# Side-chain swaps in a nanobody against a MerR-type protein

The surface this nanobody covers is a patchwork of helices, short strands and loops, with hydrophobic side chains lying among charged ones. It belongs to an HTH merR-type domain-containing protein from unclassified Candidatus Omnitrophota, and the sequence may be a single domain of that protein. All structures here are computer models, and every binding outcome is a prediction drawn from them rather than a measurement.

Target: MDDNLVSIEQLAKMLGVSTATINYYTNLGLFKVTDRRGNARLYQKDIAKKLHEQIRQLRKQGYSLRVIQERLDKGYSI

Starting nanobody: QVQLQESGGGLVQAGGSLRLSCAASGNIISRNLNGWYRQAPGKEREFVAAIFSGGGTLYADSVKGRFTISRDNAKNTVYLQMNSLKPEDTAVYYCASANPKYWGQGTQVTVSS

Predicted structure:
């Protein structure tokens, strides 16, 4: 079942953000590159979509992206 | 080649509980993003829950507060504890690793009223 994998361009389009935003989240460790096809980075679309929704919600509550990343590393639910 | 095998599905009455297990044949659980998905007949597969390599978790809104994903890295196993089950939870449940080649074959969960 490979229909869950999307390119950075497809993911940006689905989430309504720039590819620069996806790169930024990837570099912070919030989004995970799940696979590669040659030089193309691939993401799991369902997880990235839900994670983006939760990031936006936590940001509205005043959490920085750094704190959100730390919560994932420390085993918290987000 | 790594294989994932789901178990723990079955028939349960609404309000009941089930615990799904996903055993991996290789040492991939601790190092990867692992998740549970489900698909009801005639519907698209939907995300249920994920556990990140650092232990953080993420849930679909429809299951948050009722389902708990966990793992045992020593046993190469991911779990899904499903409480307060509803008929709407009826589906085939699949576990998956971050690498899309690693999907299980699915386990049926049926919740009757």
């Amino acid at each position: 079942m490979d229909d869950n994998l999307v390119s950075i361009e497809q993911l940006a389009k689905m989430l309504g953000v720039s590819t620069a935003t996806i790169n930024y989240y990837t570099n912070l460790g919030l989004f995970k590159v799940t696979d590669r096809r040659g030089n193309a980075r691939l993401y799991q679309k369902d997880i990235a979509k839900k994670l983006h929704e939760q990031i936006r919600q936590l940001r509205k509550q005043g959490y920085s992206l750094r704190v959100i990343q730390e919560r994932l590393d420390k085993g918290y639910s987000i | 080649q790594v294989q994932l095998q789901e178990s723990g599905g079955g028939l349960v009455q609404a309000g009941g509980s089930l615990r799904l297990s996903c055993a991996a044949s290789g040492n991939i659980i601790s190092r990867n993003l692992n998740g549970w998905y489900r698909q009801a007949p005639g519907k698209e597969r939907e995300f249920v829950a994920a556990i990140f390599s650092g232990g953080g978790t993420l849930y679909a809104d429809s299951v948050k507060g009722r389902f708990t994903i966990s793992r045992d890295n020593a046993k190469n196993t991911v779990y899904l504890q499903m409480n307060s089950l509803k008929p709407e939870d009826t589906a085939v449940y699949y576990c998956a690793s971050a690498n899309p080649k690693y999907w299980g074959q699915g386990t049926q969960v049926t919740v009757s009223s």

Residues are numbered sequentially along each chain, not by an antibody scheme. At the start, the binder's CDR2 lies along target L51, L72 and the C-terminal tail, while CDR3 reaches target L5, T34 and Q44. Binder L33 and F47 rest on target I47. Each design makes one or more swaps in the incumbent, the best design so far, and is compared with it.

## G54L

Binder G54, in CDR2, only grazes the target from L72 to G75. Where does G54L land relative to the incumbent?

Below it in predicted binding. The model finds no dependable placement for the binder, so the contacts offer no explanation. Leucine may be too long for this spot.

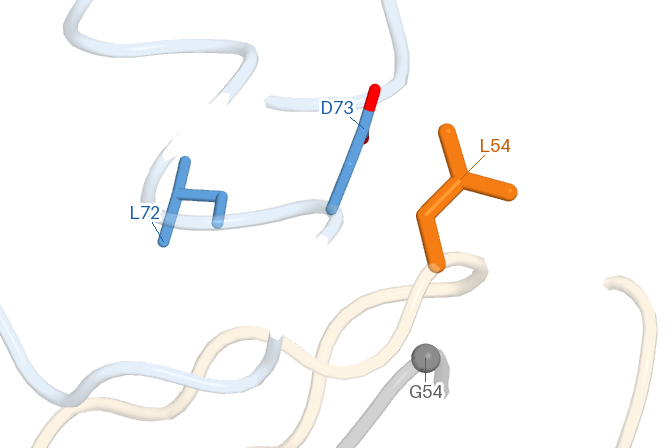
G54L beside target L72 and D73, with the old side chain gray, the new one orange and target residues blue. Dashes in these pictures mark polar contacts in a single prediction; the description keeps to bonds found in a majority of the models.

## G56A

Binder G56, also in CDR2, makes a backbone-to-backbone hydrogen bond with target L72. True or false: G56A changes predicted binding very little.

False; it deteriorates. Alanine rests against target L72 and G75, but the hydrogen bond is gone. Binder T57 also loses its backbone bonds to target Y76 and I78, and binder L58 leaves I78. Even a methyl group seems enough to push the two backbones out of alignment.

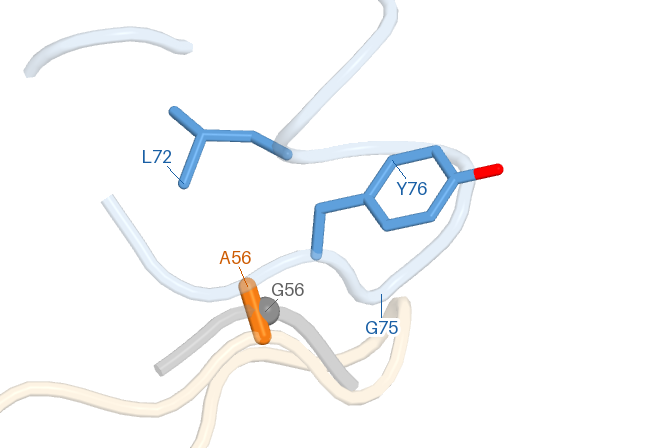
G56A with target L72, G75 and Y76.

## T57V

Binder T57 pairs its backbone with target Y76 and I78. Should T57V be expected to bind worse than the incumbent?

Yes, it is predicted to be worse. Valine keeps both backbone bonds and adds contact with target S77, so the contacts alone do not account for the decline. The two residues have similar shapes, which suggests that threonine's hydroxyl suits this polar neighborhood better than a methyl.

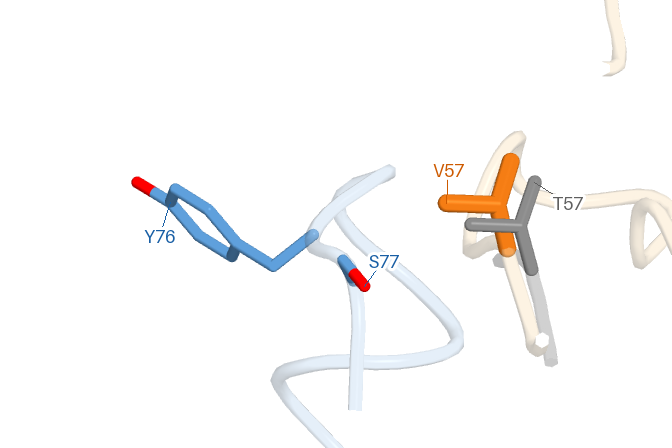
T57V with target Y76 and S77.

## G56Y

This swap puts an aromatic ring on binder G56, whose backbone bonds to target L72. How does G56Y rank against the incumbent?

Far below it, by prediction, and with no reliable docked structure. If alanine already crowds this position, tyrosine probably cannot fit at all.

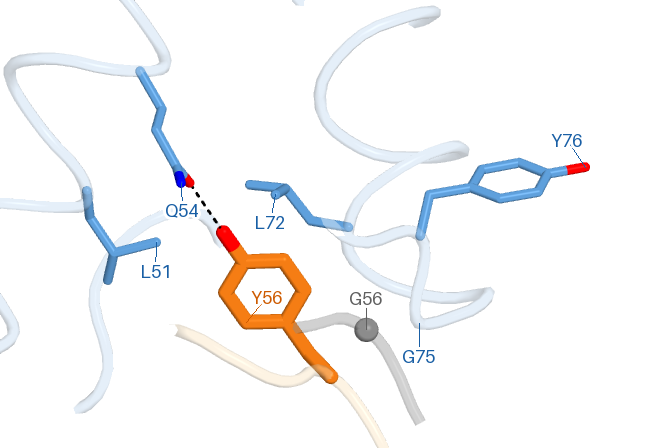
G56Y with target L51, Q54, L72, G75 and Y76.

## G55R

Binder G55, in CDR2, brushes target L72 and G75. True or false: G55R leaves predicted binding much as it is.

False; it weakens, and the binder's position becomes uncertain. A long, charged side chain may be hard to accommodate where the loop passes the target.

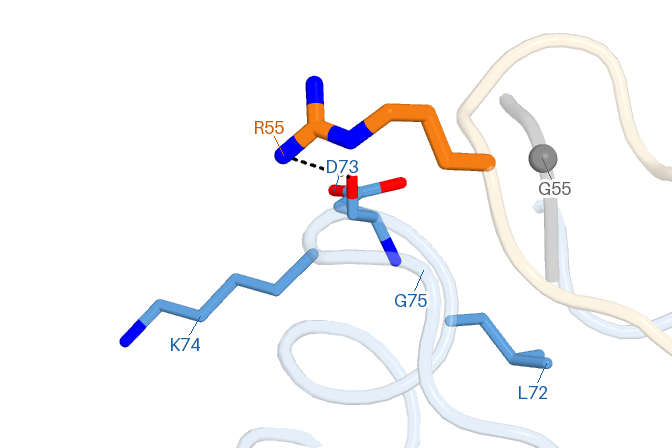
G55R with target L72, D73, K74 and G75.

## G54S/L58P/N99V

Binder G54 skims target L72 to G75, binder L58 packs against target K50, L51, Q54 and I78, and binder N99 in CDR3 lightly meets target T34 and D35. Is G54S/L58P/N99V likely to bind worse than the incumbent?

Yes, far worse in the prediction, with no trustworthy complex. Proline is a plausible cause, since it removes leucine's reach and constrains the backbone next to T57. With the swaps made together, however, none can be singled out.

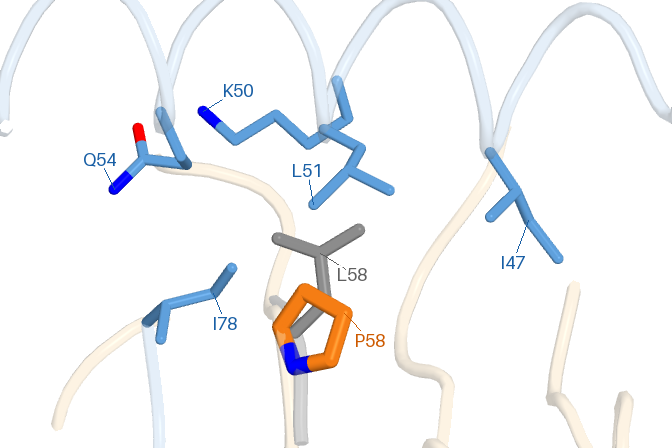
L58P, laid onto the earlier design's pose, with target I47, K50, L51, Q54 and I78.

## G56S

Serine is a small, polar replacement for binder G56, the backbone partner of target L72. Where does G56S fall relative to the incumbent?

Far below it in computed binding, and the model cannot settle on an arrangement. Nonpolar, aromatic and polar replacements all lose here, which points to a need for glycine's lack of a side chain or its backbone flexibility.

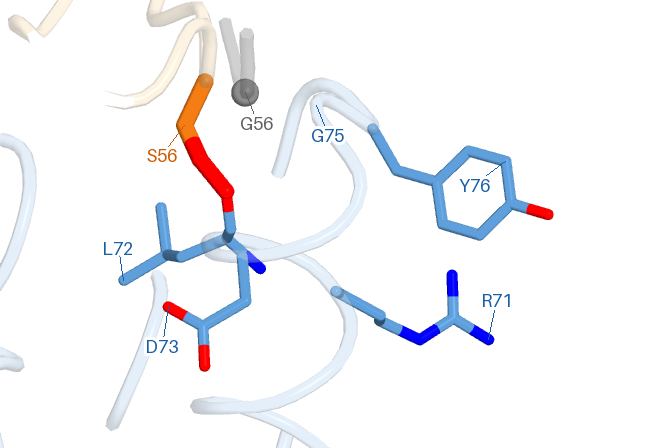
G56S with target R71, L72, D73, G75 and Y76.

## F52W

Binder F52, in CDR2, sits against target L51 and L72. True or false: F52W makes little difference to predicted binding.

False; it improves, and this design becomes the incumbent. Tryptophan keeps both leucine contacts, and its larger ring probably fills this hydrophobic patch more fully.

The interface shifts elsewhere too. Binder N99 gains contact with target K32 and a backbone hydrogen bond to T34, and binder P100 meets target Q44. Binder Y37 loses its bond to Q44, and binder A50 leaves target I47.

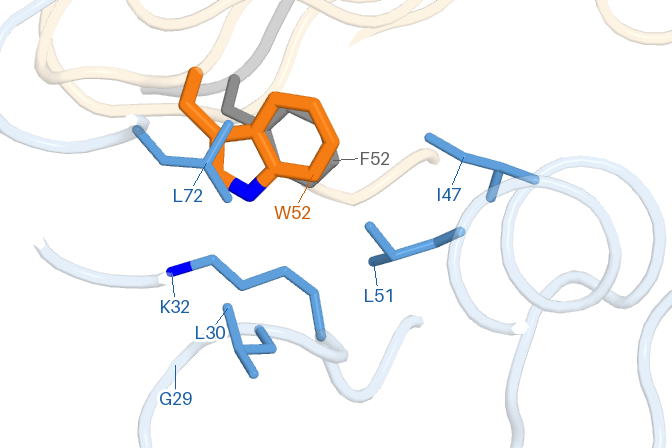
F52W with target G29, L30, K32, I47, L51 and L72.

## G55R alongside W52

With W52 carried forward, binder G55 still has only glancing contact with target L72 and G75. Should G55R bind worse than this incumbent?

Yes, it is predicted to be far worse, again without a credible placement. Arginine loses in both backgrounds, so the difficulty seems to be local, perhaps its bulk or charge.

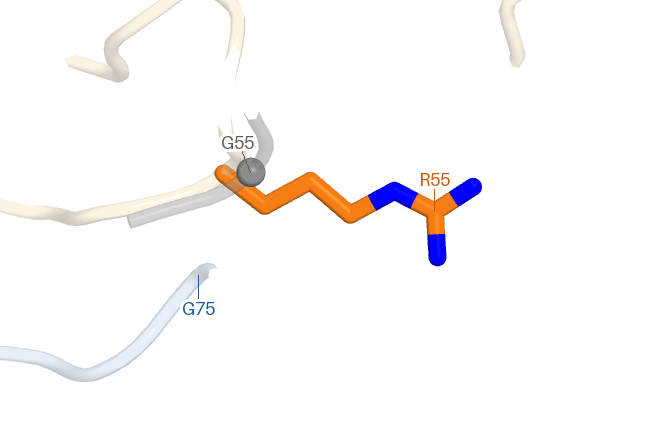
G55R with target G75.

## L33V

In the incumbent, binder L33 in CDR1 touches target K32 and I47. Where does L33V land by comparison?

Far lower in predicted binding. The shorter valine keeps K32 but no longer reaches I47. Binder N99 loses its K32 contact and its backbone bond to T34, and binder F47 leaves target D46.

Binder W52 picks up I47, N99 leans on T34 and Y37 regains its bond to Q44, but these gains evidently do not compensate. Leucine's length may help seat the neighboring loops.

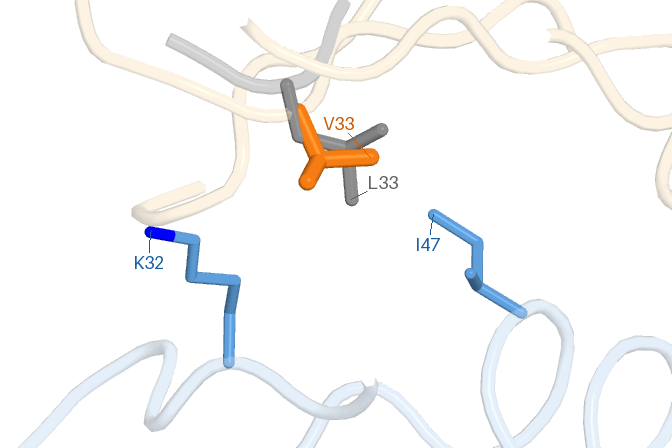
L33V with target K32 and I47.

## L58N

Binder L58 nestles among target K50, L51, Q54 and I78. True or false: L58N has little effect on predicted binding.

False; it falls sharply, and no convincing complex emerges. Asparagine is close to leucine in size but polar, so it is probably a poor match for L51, I78 and the hydrocarbon stem of K50.

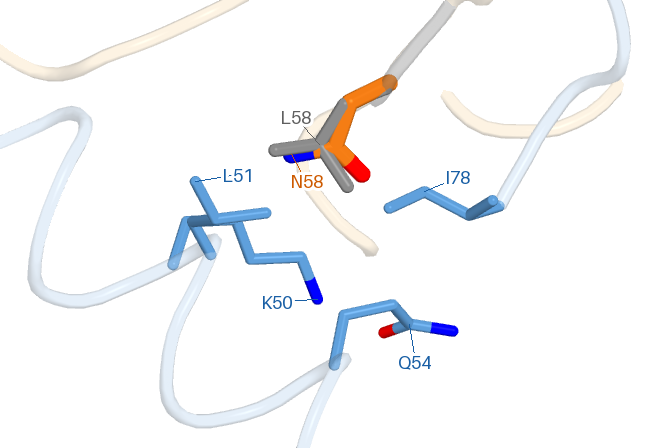
L58N, laid onto the earlier design's pose, with target K50, L51, Q54 and I78.

## R31S/G54T/P100F

Binder R31 in CDR1 has no lasting target contact. Binder G54 now has a backbone bond with target G75, and binder P100 in CDR3 rests on target Q44. Should R31S/G54T/P100F be expected to bind worse than the incumbent?

No, it is predicted to bind better, and all three swaps are carried forward. S31 still has no stable contact. T54 hydrogen-bonds to the backbone of target L72 and packs against D73, while F100 touches both Q44 and I47.

Binder Y37 and N99 gain bonds to the backbones of target I47 and V33, respectively. Binder L33 leaves I47, and binder F47 leaves D46. Threonine's short polar side chain and phenylalanine's cover for I47 both look useful, but the credit cannot be divided among the swaps.

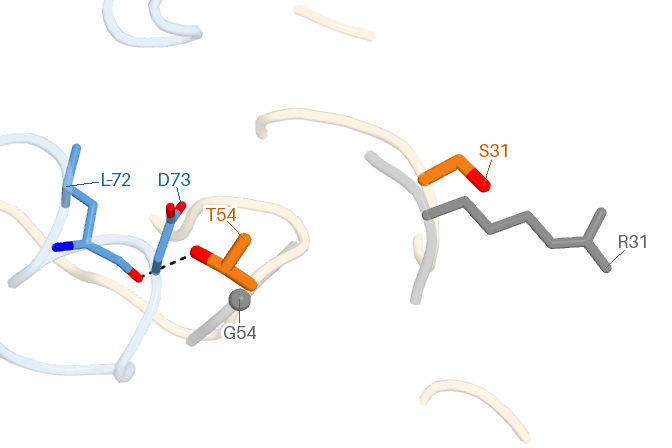
G54T and R31S, with target L72 and D73.

## K101R

Binder K101, in CDR3, lies against target D35 and forms a salt bridge with it. Where does K101R stand relative to the incumbent?

Above it in predicted binding, so it becomes the incumbent. Arginine keeps the D35 contact and salt bridge and also touches target T34. Its broad guanidinium group probably covers more of this strand while preserving the charge pairing. Elsewhere, binder Y37 gains a bond to the backbone of target D46, and binder L58 loses contact with target L51.

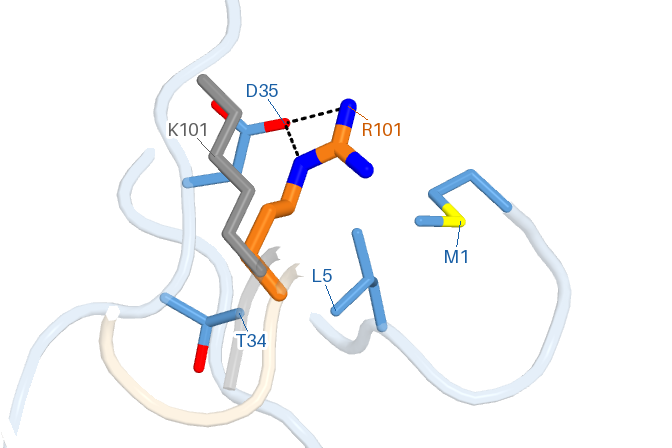
K101R with target M1, L5, T34 and D35.

## G55A

Binder G55 now grazes only target G75. True or false: G55A changes predicted binding very little.

True. Alanine makes the same faint contact, and the incumbent stays, with its glycine. There appears to be room for a methyl here, though nothing is gained by it.

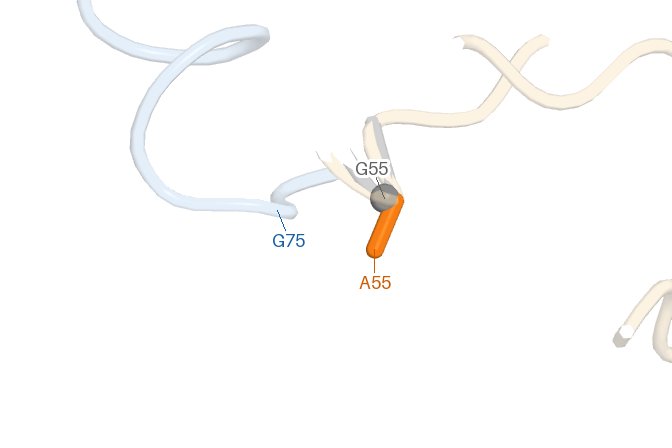
G55A with target G75.

## G56S alongside T54 and R101

In this incumbent, binder G56 only skims target L72, G75 and Y76. Should G56S be expected to bind worse?

Yes, far worse by prediction, with the binder's placement unresolved. Glycine seems to matter even without its earlier hydrogen bond, probably because it lets the loop lie close to the target.

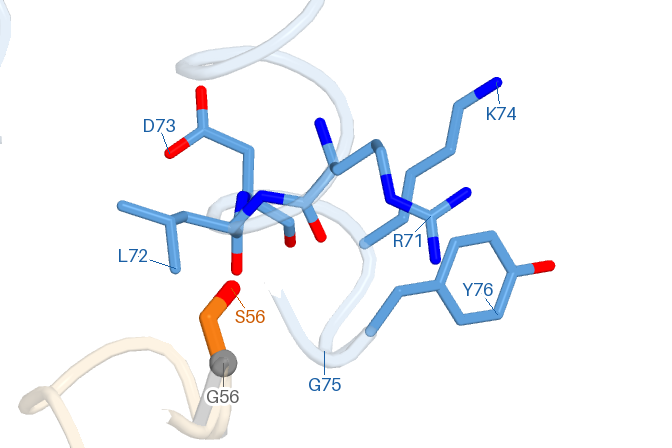
G56S, laid onto the earlier design's pose, with target R71, L72, D73, K74, G75 and Y76.

## S53Q

Binder S53, in CDR2, makes no consistent contact with the target. Where does S53Q land relative to the incumbent?

Below it in computed binding. Glutamine forms a new hydrogen bond to target K32, so the contacts leave the loss unexplained. Holding two flexible side chains still may cost more than the bond returns.

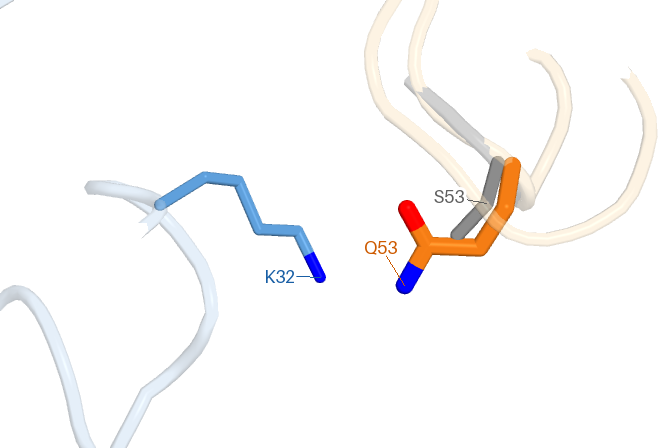
S53Q with target K32.

## N99H

Binder N99 rests against target K32, hydrogen-bonds to the backbone of V33 and uses its own backbone to bond to T34. True or false: N99H scarcely alters predicted binding.

False; it deteriorates greatly, and the model gives no dependable complex. Histidine can also form hydrogen bonds, but its larger ring probably cannot reproduce the fit of asparagine's amide against this stretch.

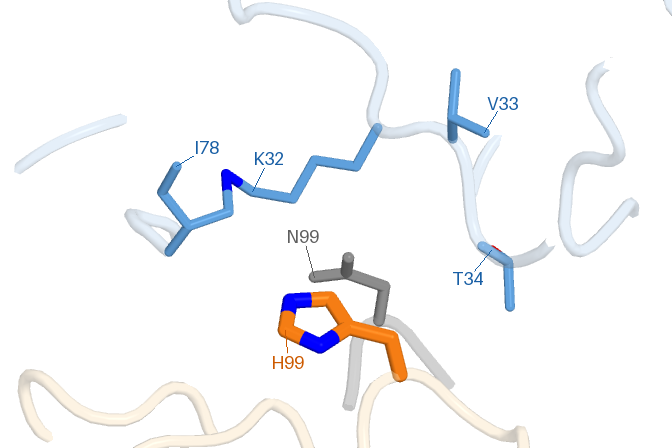
N99H with target K32, V33, T34 and I78.

## What the target wants from a binder

The best design combines R31S/F52W/G54T/P100F/K101R. It is predicted to bind far better than the starting nanobody, and its interface is modelled with confidence.

Best design: QVQLQESGGGLVQAGGSLRLSCAASGNIISSNLNGWYRQAPGKEREFVAAIWSTGGTLYADSVKGRFTISRDNAKNTVYLQMNSLKPEDTAVYYCASANFRYWGQGTQVTVSS

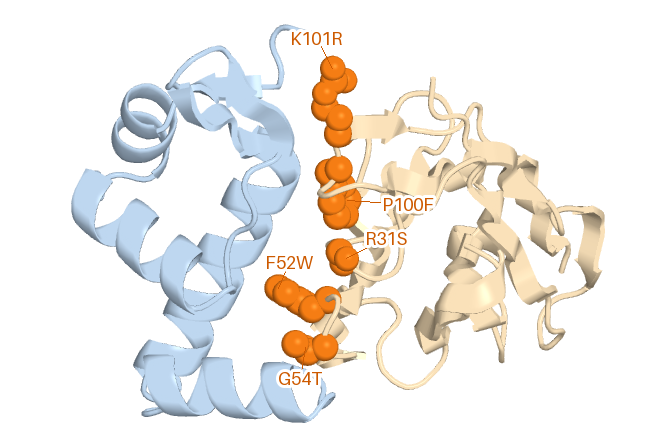
The whole final complex, with the target pale blue, the binder pale orange and the side chains that differ from the start as orange spheres.

In CDR2, the predictions favor tryptophan at binder position 52, where it covers target L51 and L72 and, in the final model, bonds to the backbones of G29 and L30. They favor glycine at 56, threonine at 57 to bond with target Y76, S77 and I78, and hydrophobic leucine at 58 against target K50, Q54 and I78.

In CDR3, they favor a compact amide at 99 along target K32 to T34, and arginine at 101 opposite target D35. Binder T54 and F100 add polar and aromatic contacts, although they are supported only as a group with S31. Binder L33 rests on target K32, framework F47 covers target I47 and K50, and framework Y37 and R45 engage target D46.

The predictions argue against adding a side chain at binder position 56, placing leucine at 54 or arginine at 55, shortening L33, making L58 polar, or replacing N99 with a ring such as histidine's. They also caution against trusting a new contact on its own, since T57V and S53Q each add one and still lower predicted binding.